Designing a minibinder against a gammaproteobacterial thioesterase

Target thioesterase: MYPFIRTLMTLVRAKSRPALAIDGISVMHFRAMPWDIDIFGEVNNGRQLTLFEQGRWDLAVRIGLLSLLKRKGWGLVVAGSSVRYRKRIRMLDAVECRTQCVGVDGRWFYMSQSFWVDGQPCSHALFRTAVTDRGKTLDNAQVTDAIGEQWTHPTPDWVLAWDRADHERPWPPNPLALESV

Starting minibinder, 63 residues: MFDFDDKNGYDEKVYNALTNEMMSRMREHLRREGHLGPDDVRDIFMQIVSDILEDDDFIDERI

Predicted structure:
């Protein structure tokens, strides 16, 4: 189930936290609770995606993006993701979620997020996101101008490599060709 | 949302206030309009988001 109230809690907390620059790092803390855990006593890979989203809500509030989206009637969508799961997150672990926009091109915001337990990285996610207006992605110069900050960082090569590889993925999806009798 | 680190109970109070507000607006909408669909729930959620962002007293008035 989508965590509506957890998301509202994130927004309430984010509003009382210091503003961030568009390239700022959001750091959130949460404890892996029994309702976050699968039958193996670990935070399931799918649950981690919903927890990462909370970090993006915190960042969006603190960079002034969420208020801007509301004023303009703009939307925010996730167009793709890649997650690396390297260390299990167990029930009652104190988890640190780090969130940063690491790249902006004409259409996409690239969001790097990670979970840390006891100073050790557990998971790293890259999200390709976009601001939309009536179902169409906006030119990001429009968005950054409206925020009042400019983006000057080159997109990291590993992000560009991922993006190129993802664009080779067929749409519609192709099945593996099966050998006929 | 329950959290062992919430020793003064503030987060629990805020969670309960947000739950009550969401439910109250959903019930009022249903009473007024005679139905409650997915778009109505989304609109109610976004109204609460706006209240959180724009009204500094929103939470304090409800806990």
């Amino acid at each position: 189930m989508y965590p509506f109230i957890r998301t509202l809690m994130t927004l309430v907390r984010a509003k009382s936290r210091p503003a961030l620059a568009i390239d700022g790092i959001s750091v959130m803390h949460f404890r892996a609770m029994p309702w976050d855990i699968d039958i193996f006593g670990e935070v399931n890979n799918g649950r981690q995606l919903t927890l990462f989203e909370q970090g993006r809500w915190d960042l969006a509030v603190r960079i002034g993006l969420l208020s801007l989206l509301k004023r303009k009637g703009w939307g925010l969508v996730v167009a793709g993701s890649s997650v690396r799961y390297r260390k299990r997150i167990r029930m009652l672990d104190a988890v640190e979620c780090r969130t940063q926009c690491v790249g902006v091109d004409g259409r996409w915001f690239y969001m790097s997020q990670s979970f840390w337990v006891d100073g050790q990285p557990c998971s790293h996610a890259l999200f390709r996101t976009a601001v939309t207006d009536r179902g169409k992605t906006l030119d990001n110069a429009q968005v950054t101008d409206a925020i009042g900050e400019q983006w000057t960082h080159p997109t990291p090569d590993w992000v560009l490599a991922w993006d190129r590889a993802d664009h080779e993925r067929p749409w519609p999806p192709n099945p593996l060709a099966l050998e006929s009798v | 949302m329950f959290d062992f680190d919430d020793k003064n109970g503030y987060d629990e109070k805020v969670y309960n206030a947000l739950t009550n507000e969401m439910m109250s607006r959903m019930r009022e909408h249903l009473r007024r309009e005679g139905h409650l669909g997915p778009d109505d729930v989304r609109d109610i959620f976004m109204q609460i988001v706006s209240d959180i962002l724009e009204d500094d007293d929103f939470i304090d008035e409800r806990i």

The site centres on the target's N-terminal helix, where hydrophobic F4, I5, L8, M9, L11 and V12 precede basic R13 and K15. The binder's first two helices lie against it, and the binder's opening loop reaches target R31 on a nearby strand. Below, target residues are marked as such, and all others belong to the binder. Every structure and binding effect here comes from computation rather than experiment.

Problem 1. Should we worry that D56W might harm binding?

Solution. Yes, binding is predicted to worsen. In the loop after helix 2, D56 forms a salt bridge with target K15. Tryptophan rests against that lysine but cannot pair with its charge, which probably explains the loss. The starting design remains the running best.

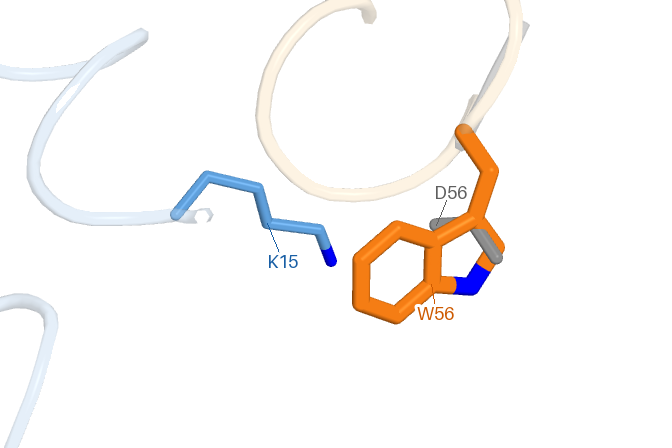
D56W beside target K15, with the old side chain gray, the new one orange and the target blue. Throughout, dashed lines are the polar contacts of just the one model drawn; the description keeps to bonds found in a majority of the models.

Problem 2. What is the expected binding outcome of M1D+D11I+V49I+I52N?

Solution. Probably greatly diminished binding, with no reliable pose. Beforehand, M1 only grazes the target, D11 pairs with target R13, V49 meets target L11, and I52 sits against target L8, L11 and V12. Polar asparagine may suit that hydrophobic patch poorly, but the four replacements cannot be judged separately.

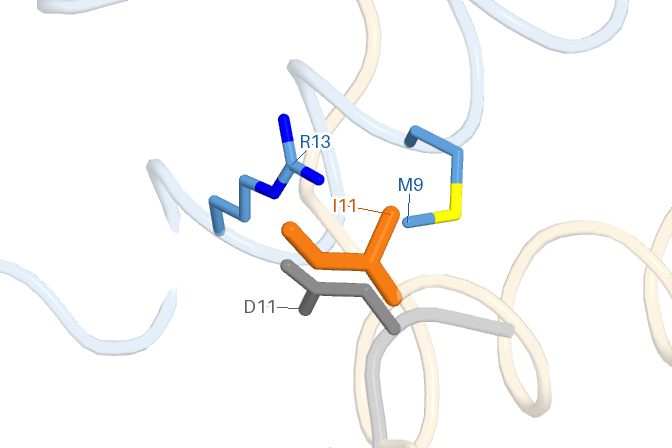
D11I with target M9 and R13.

Problem 3. Is M1Y a gain-of-affinity replacement?

Solution. No, predicted affinity is about unchanged. The terminal methionine brushes target R13 and W35, and tyrosine finds no lasting contact. Binder F4 also leaves target L92, suggesting that these contacts contribute little. M1 stays.

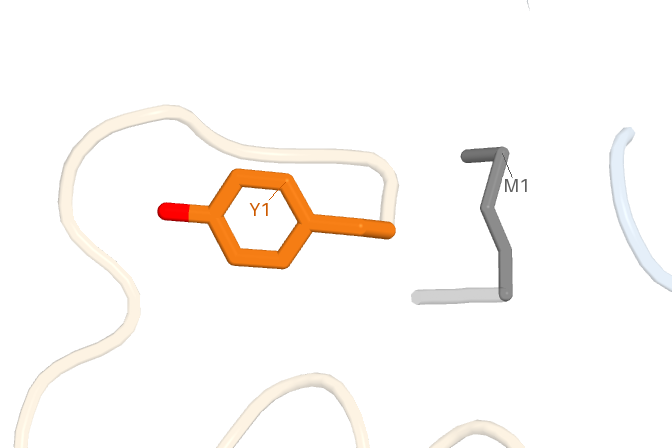
M1Y, with no target residue near enough to draw.

Problem 4. Is there reason to fear for binding with F2L+L18Y+I52Y+L53F?

Solution. Yes, predicted binding is far worse, and the binder cannot be placed with confidence. Originally F2 touches target W35, L18 and I52 share target L8, and L53 meets target V61 and L66. Three new aromatic rings may crowd the helical interface, though no single cause is isolated.

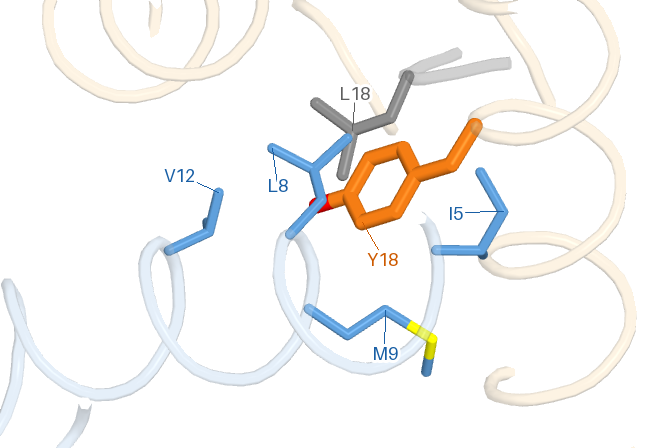
L18Y with target I5, L8, M9 and V12.

Problem 5. What should we expect from L18W?

Solution. Probably much weaker binding. L18, in helix 1, nestles against target L8 and M9, whereas the tryptophan design has no dependable pose. This lone replacement suggests that the space fits leucine but cannot hold a bulky ring.

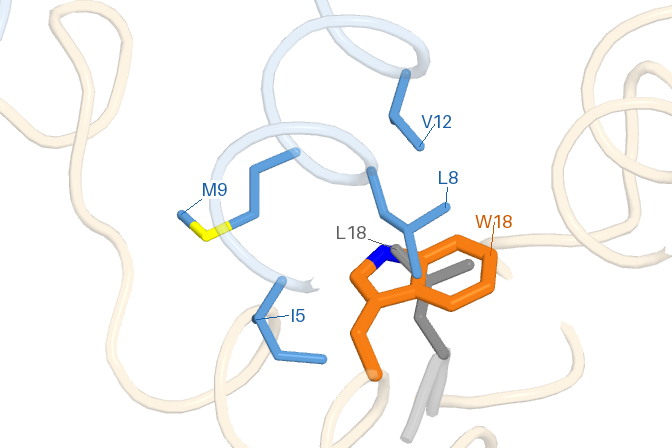
L18W with target I5, L8, M9 and V12.

Problem 6. Does D11Y+V14S+F45N+S50D raise affinity?

Solution. No, predicted affinity falls sharply, leaving the new contacts uncertain. In the running best, D11 and V14 touch target M9, F45 covers target F4, T7 and L8, and S50 meets target K70. Making V14 and F45 smaller and polar plausibly strips hydrophobic surface from both helices.

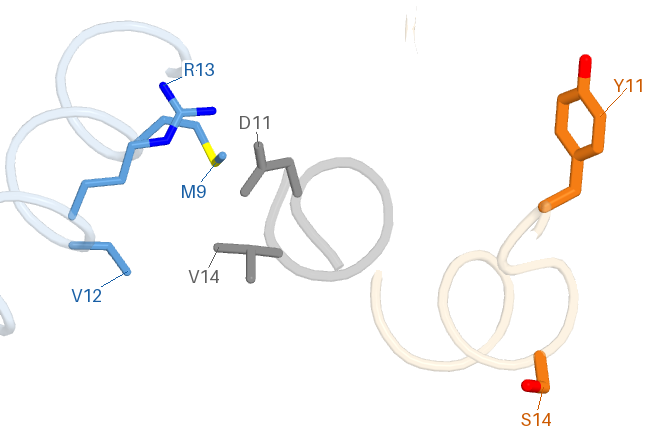
V14S and D11Y with target M9, V12 and R13.

Problem 7. Should E54S+I59L make us concerned about binding?

Solution. Yes, binding is predicted to weaken. E54, ending helix 2, skims target K15 and K70, while serine skims only the former. Either side chain at 59 touches target V12, and binder F4 gains target M33. Losing negative charge near two lysines may hurt, although leucine's different shape could also matter.

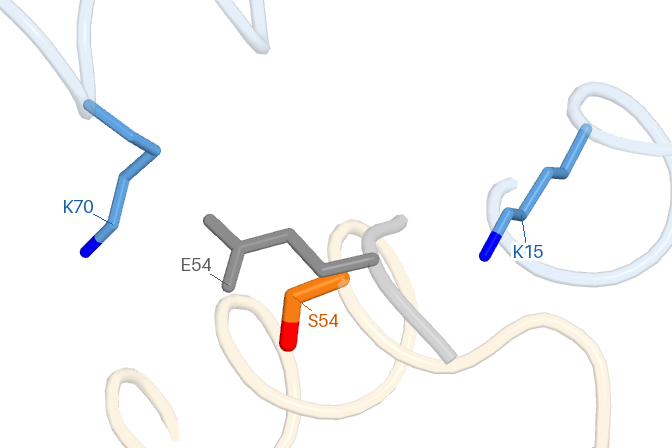
E54S with target K15 and K70.

Problem 8. How is binding expected to respond to D3E?

Solution. It probably improves. Loop residue D3 lightly touches target R31 and M33, and the longer glutamate instead brushes target R13 and F30. Binder F2 gains target M33, while binder F4 loses target L92 and D5 loses its salt bridge to target R31. The loop seems to shift, but these contacts do not clearly explain the gain. D3E enters the running best.

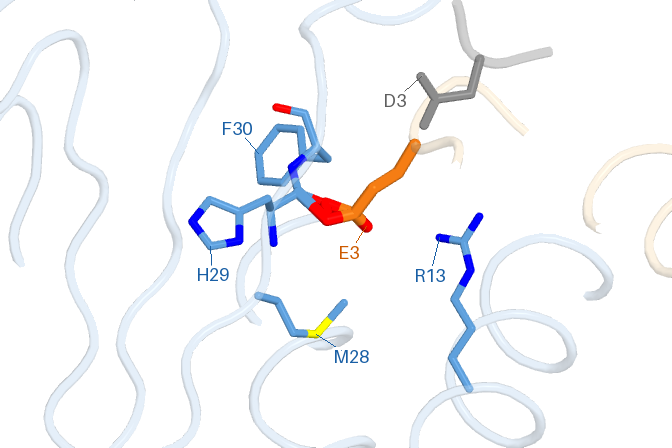
D3E with target R13, M28, H29 and F30.

Problem 9. Is D11Y+S50D a gain-of-affinity pair?

Solution. No, it reduces predicted affinity. Position 11 in helix 1 trades its salt bridge with target R13 for packing against target M9 and R13. In helix 2, D50 forms a salt bridge to target K70, which serine hardly reaches. Binder F4 and V14 also gain target R31 and V12, respectively. The added contacts do not account for the decline, and the pair is set aside.

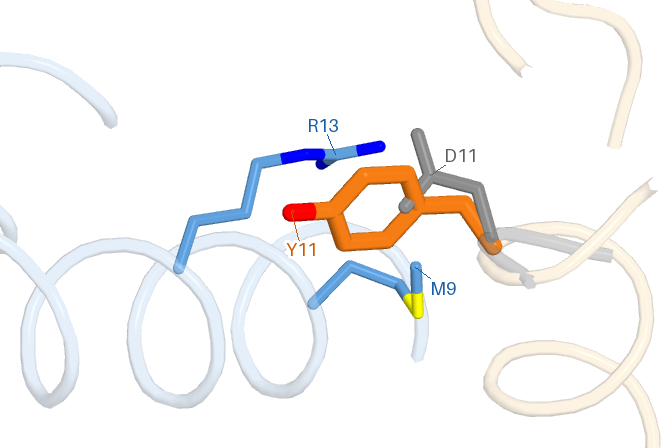
D11Y with target M9 and R13.

Problem 10. Should we worry about binding with D11Y+M26Q+R42F+S50D?

Solution. No, binding is predicted to strengthen. Y11 and D50 again engage target M9, R13 and K70. Position 26 has no stable contact before or after, while F42 grazes target F4 where arginine holds nothing. Elsewhere, V14 gains target V12, M22 gains target L8, and F2 leaves target M33. Comparison with the previous design credits M26Q+R42F jointly, perhaps through extending the hydrophobic face. All four replacements enter the running best.

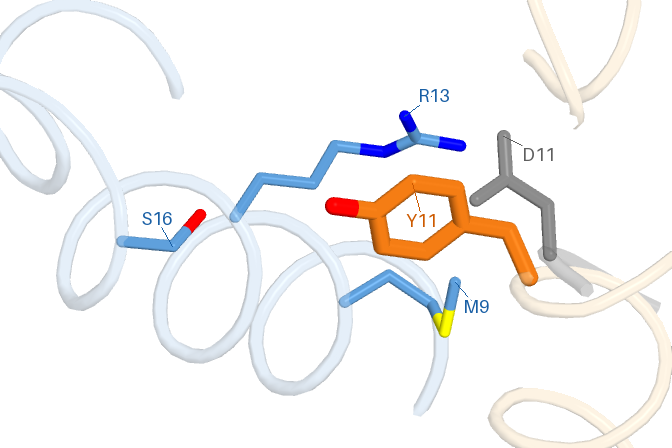
D11Y with target M9, R13 and S16.

Problem 11. What is the expected outcome of Y15V+T19H?

Solution. Probably greatly diminished binding. Y15 in helix 1 spans target I5 and M9, but valine reaches only the methionine. Position 19 merely brushes target I5 either way. Losing the ring's reach is the likelier cause, though it is not tested alone.

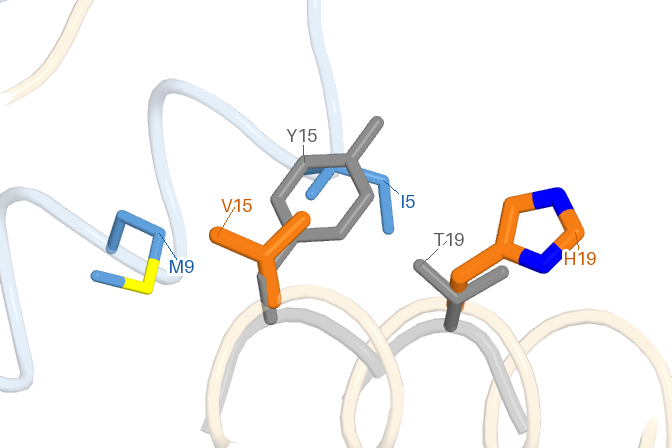
Y15V and T19H with target I5 and M9.

Problem 12. Does Y10R+Y11D+L30R+I52V increase affinity?

Solution. No, computed affinity is about the same. Positions 10 and 30 stay off the interface, and D11 recovers the salt bridge with target R13. V52 loses target L8 but keeps target L11 and V12 and the backbone hydrogen bond to target K15. A smaller branched hydrophobe thus seems tolerable in this combination. The running best stands.

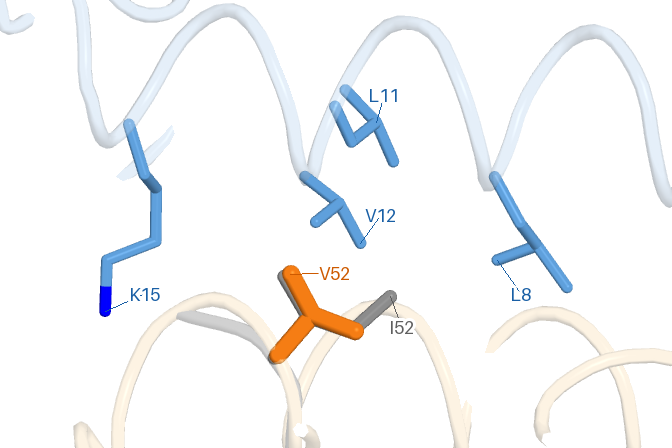
I52V with target L8, L11, V12 and K15.

Problem 13. Need we fear that D57E might damage binding?

Solution. No, it is predicted to leave binding alone. Neither acid at this helix 3 position holds a target contact, and the charge is conserved. D57 is retained.

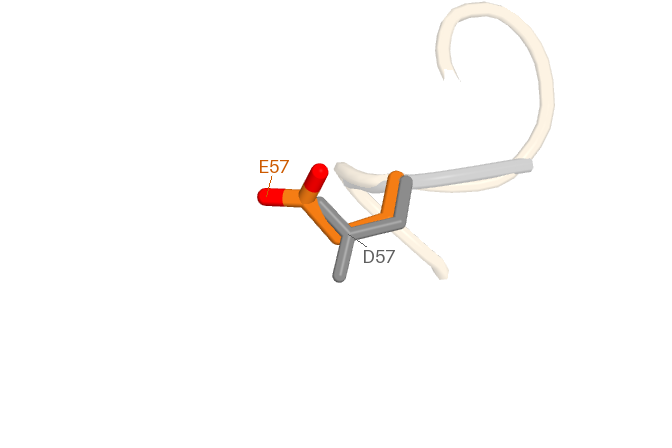
D57E, with no target residue near enough to draw.

Problem 14. What binding should we expect from E3D+Y11R+L18V+F45L?

Solution. Probably far weaker binding, with no trustworthy pose. E3 has no persistent contact at this stage, Y11 lies against target M9 and R13, and L18 and F45 share target L8. Shrinking both hydrophobes may leave gaps, and arginine may repel target R13, but these effects cannot be separated.

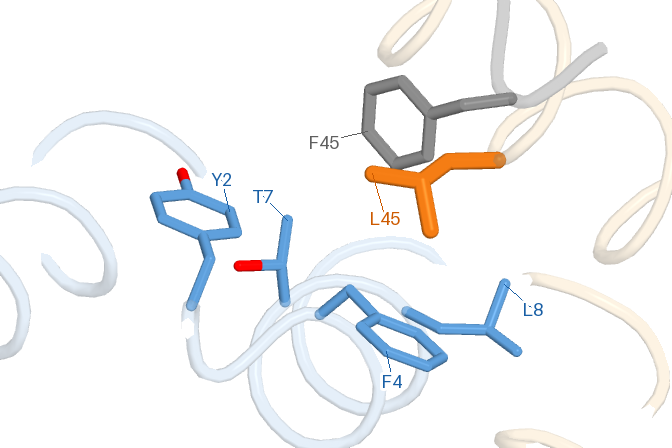
F45L with target Y2, F4, T7 and L8.

Problem 15. Does E3F+Y11D bring a gain in affinity?

Solution. No, modelled affinity hardly changes. F3 leans on target R31, a contact glutamate lacks here, and position 11 exchanges tyrosine's packing for the salt bridge to target R13. The effects may be small or may cancel. Neither replacement is kept.

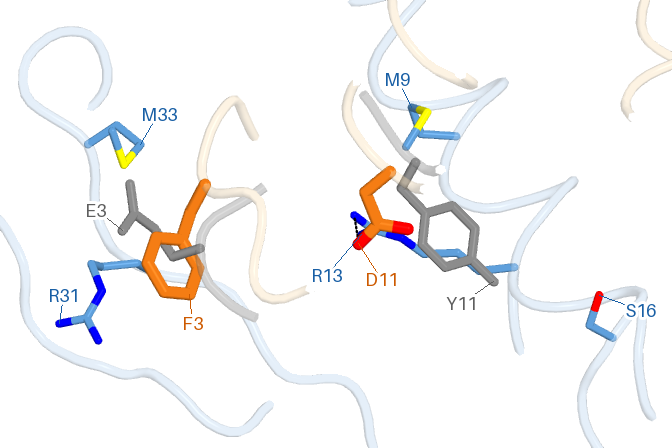
E3F and Y11D with target M9, R13, R31 and M33.

Problem 16. Should we worry that K7E+M46F might harm binding?

Solution. No, it is predicted to enhance it. Neither loop position 7 nor helix 2 position 46 steadily touches the target, before or after. However, M1 now meets target R31, and E3 gains a salt bridge to target R6 and a hydrogen bond between its backbone and that of target R31. The benefit may be indirect, through a repositioned opening loop. Both replacements join the running best.

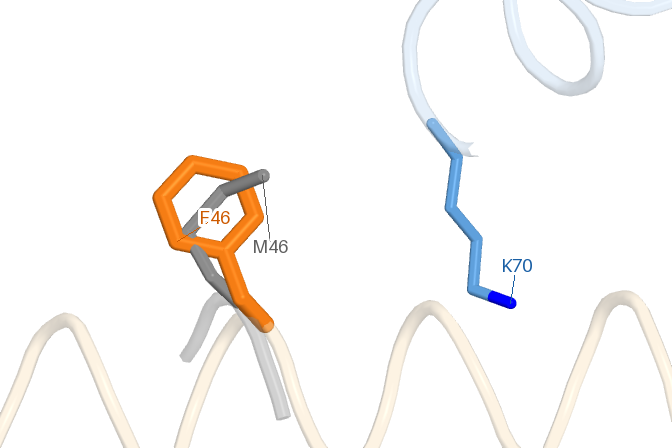
M46F with target K70.

Problem 17. What is the expected binding outcome of V14K+D50M?

Solution. Probably much poorer binding. V14 touches target M9 and V12, whereas lysine keeps only the methionine. Either residue at 50 rests on target K70. Binder F4 gains target R31, but M1, F2 and E3 lose contacts with target R31, M9 and R6, respectively. Charge on a hydrophobic patch and a missing acid near a lysine are both plausible costs.

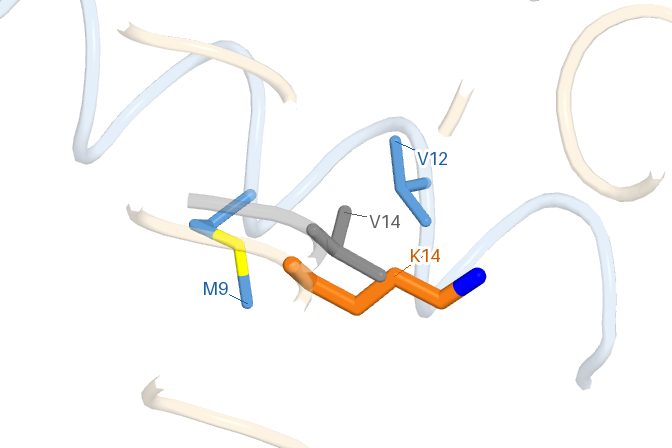
V14K with target M9 and V12.

Problem 18. Is L18F+F45R a gain-of-affinity pair?

Solution. No, predicted affinity drops steeply, and no convincing pose emerges. L18 and F45 normally meet target L8 from different helices. Phenylalanine may crowd position 18, while arginine would bring charge into a largely nonpolar region. Either could be responsible.

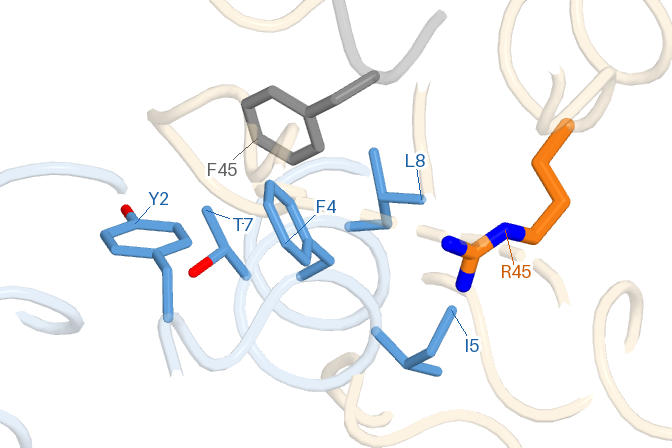
F45R with target Y2, F4, I5, T7 and L8.

The overall best is design 16, which carries D3E+K7E+D11Y+M26Q+R42F+M46F+S50D. Its interface is confidently modelled, and it is predicted to bind far better than the start.

Final sequence: MFEFDDENGYYEKVYNALTNEMMSRQREHLRREGHLGPDDVFDIFFQIVDDILEDDDFIDERI

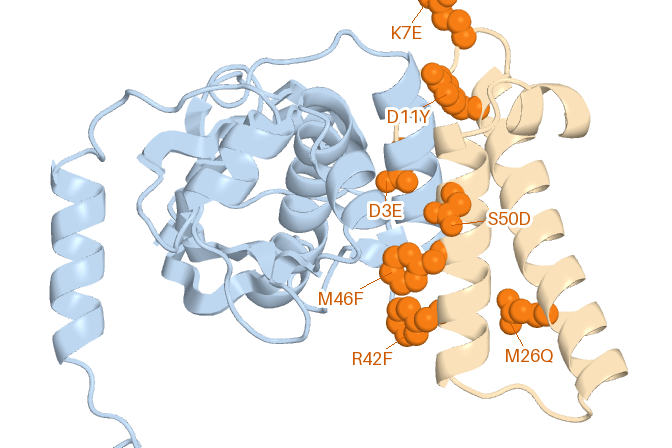
The final complex, with the target pale blue, the binder pale orange and side chains that differ from the start as orange spheres.

The predictions favor a closely fitted hydrophobic face along the target's N-terminal helix. Binder helix 1 supplies small V14, aromatic Y15, aliphatic L18 and M22, and helix 2 supplies aromatic F42 and F45 with branched V41, I48, V49, I52 and L53. The case for leucine at 18 is the most direct, since evidence at 14, 15, 45 and 52 comes from combined replacements. Position 52 appears to accept valine, and position 11 either tyrosine or aspartate.

Around that face, the predictions favor acids near the target's basic residues: most clearly D56 with target K15, and in the final model also E54 with target K70 and E3 with target R6. They argue against bulky rings at 18, polar or charged residues in the hydrophobic centre, shortening the aromatics at 15 and 45, and removing the acid at 56.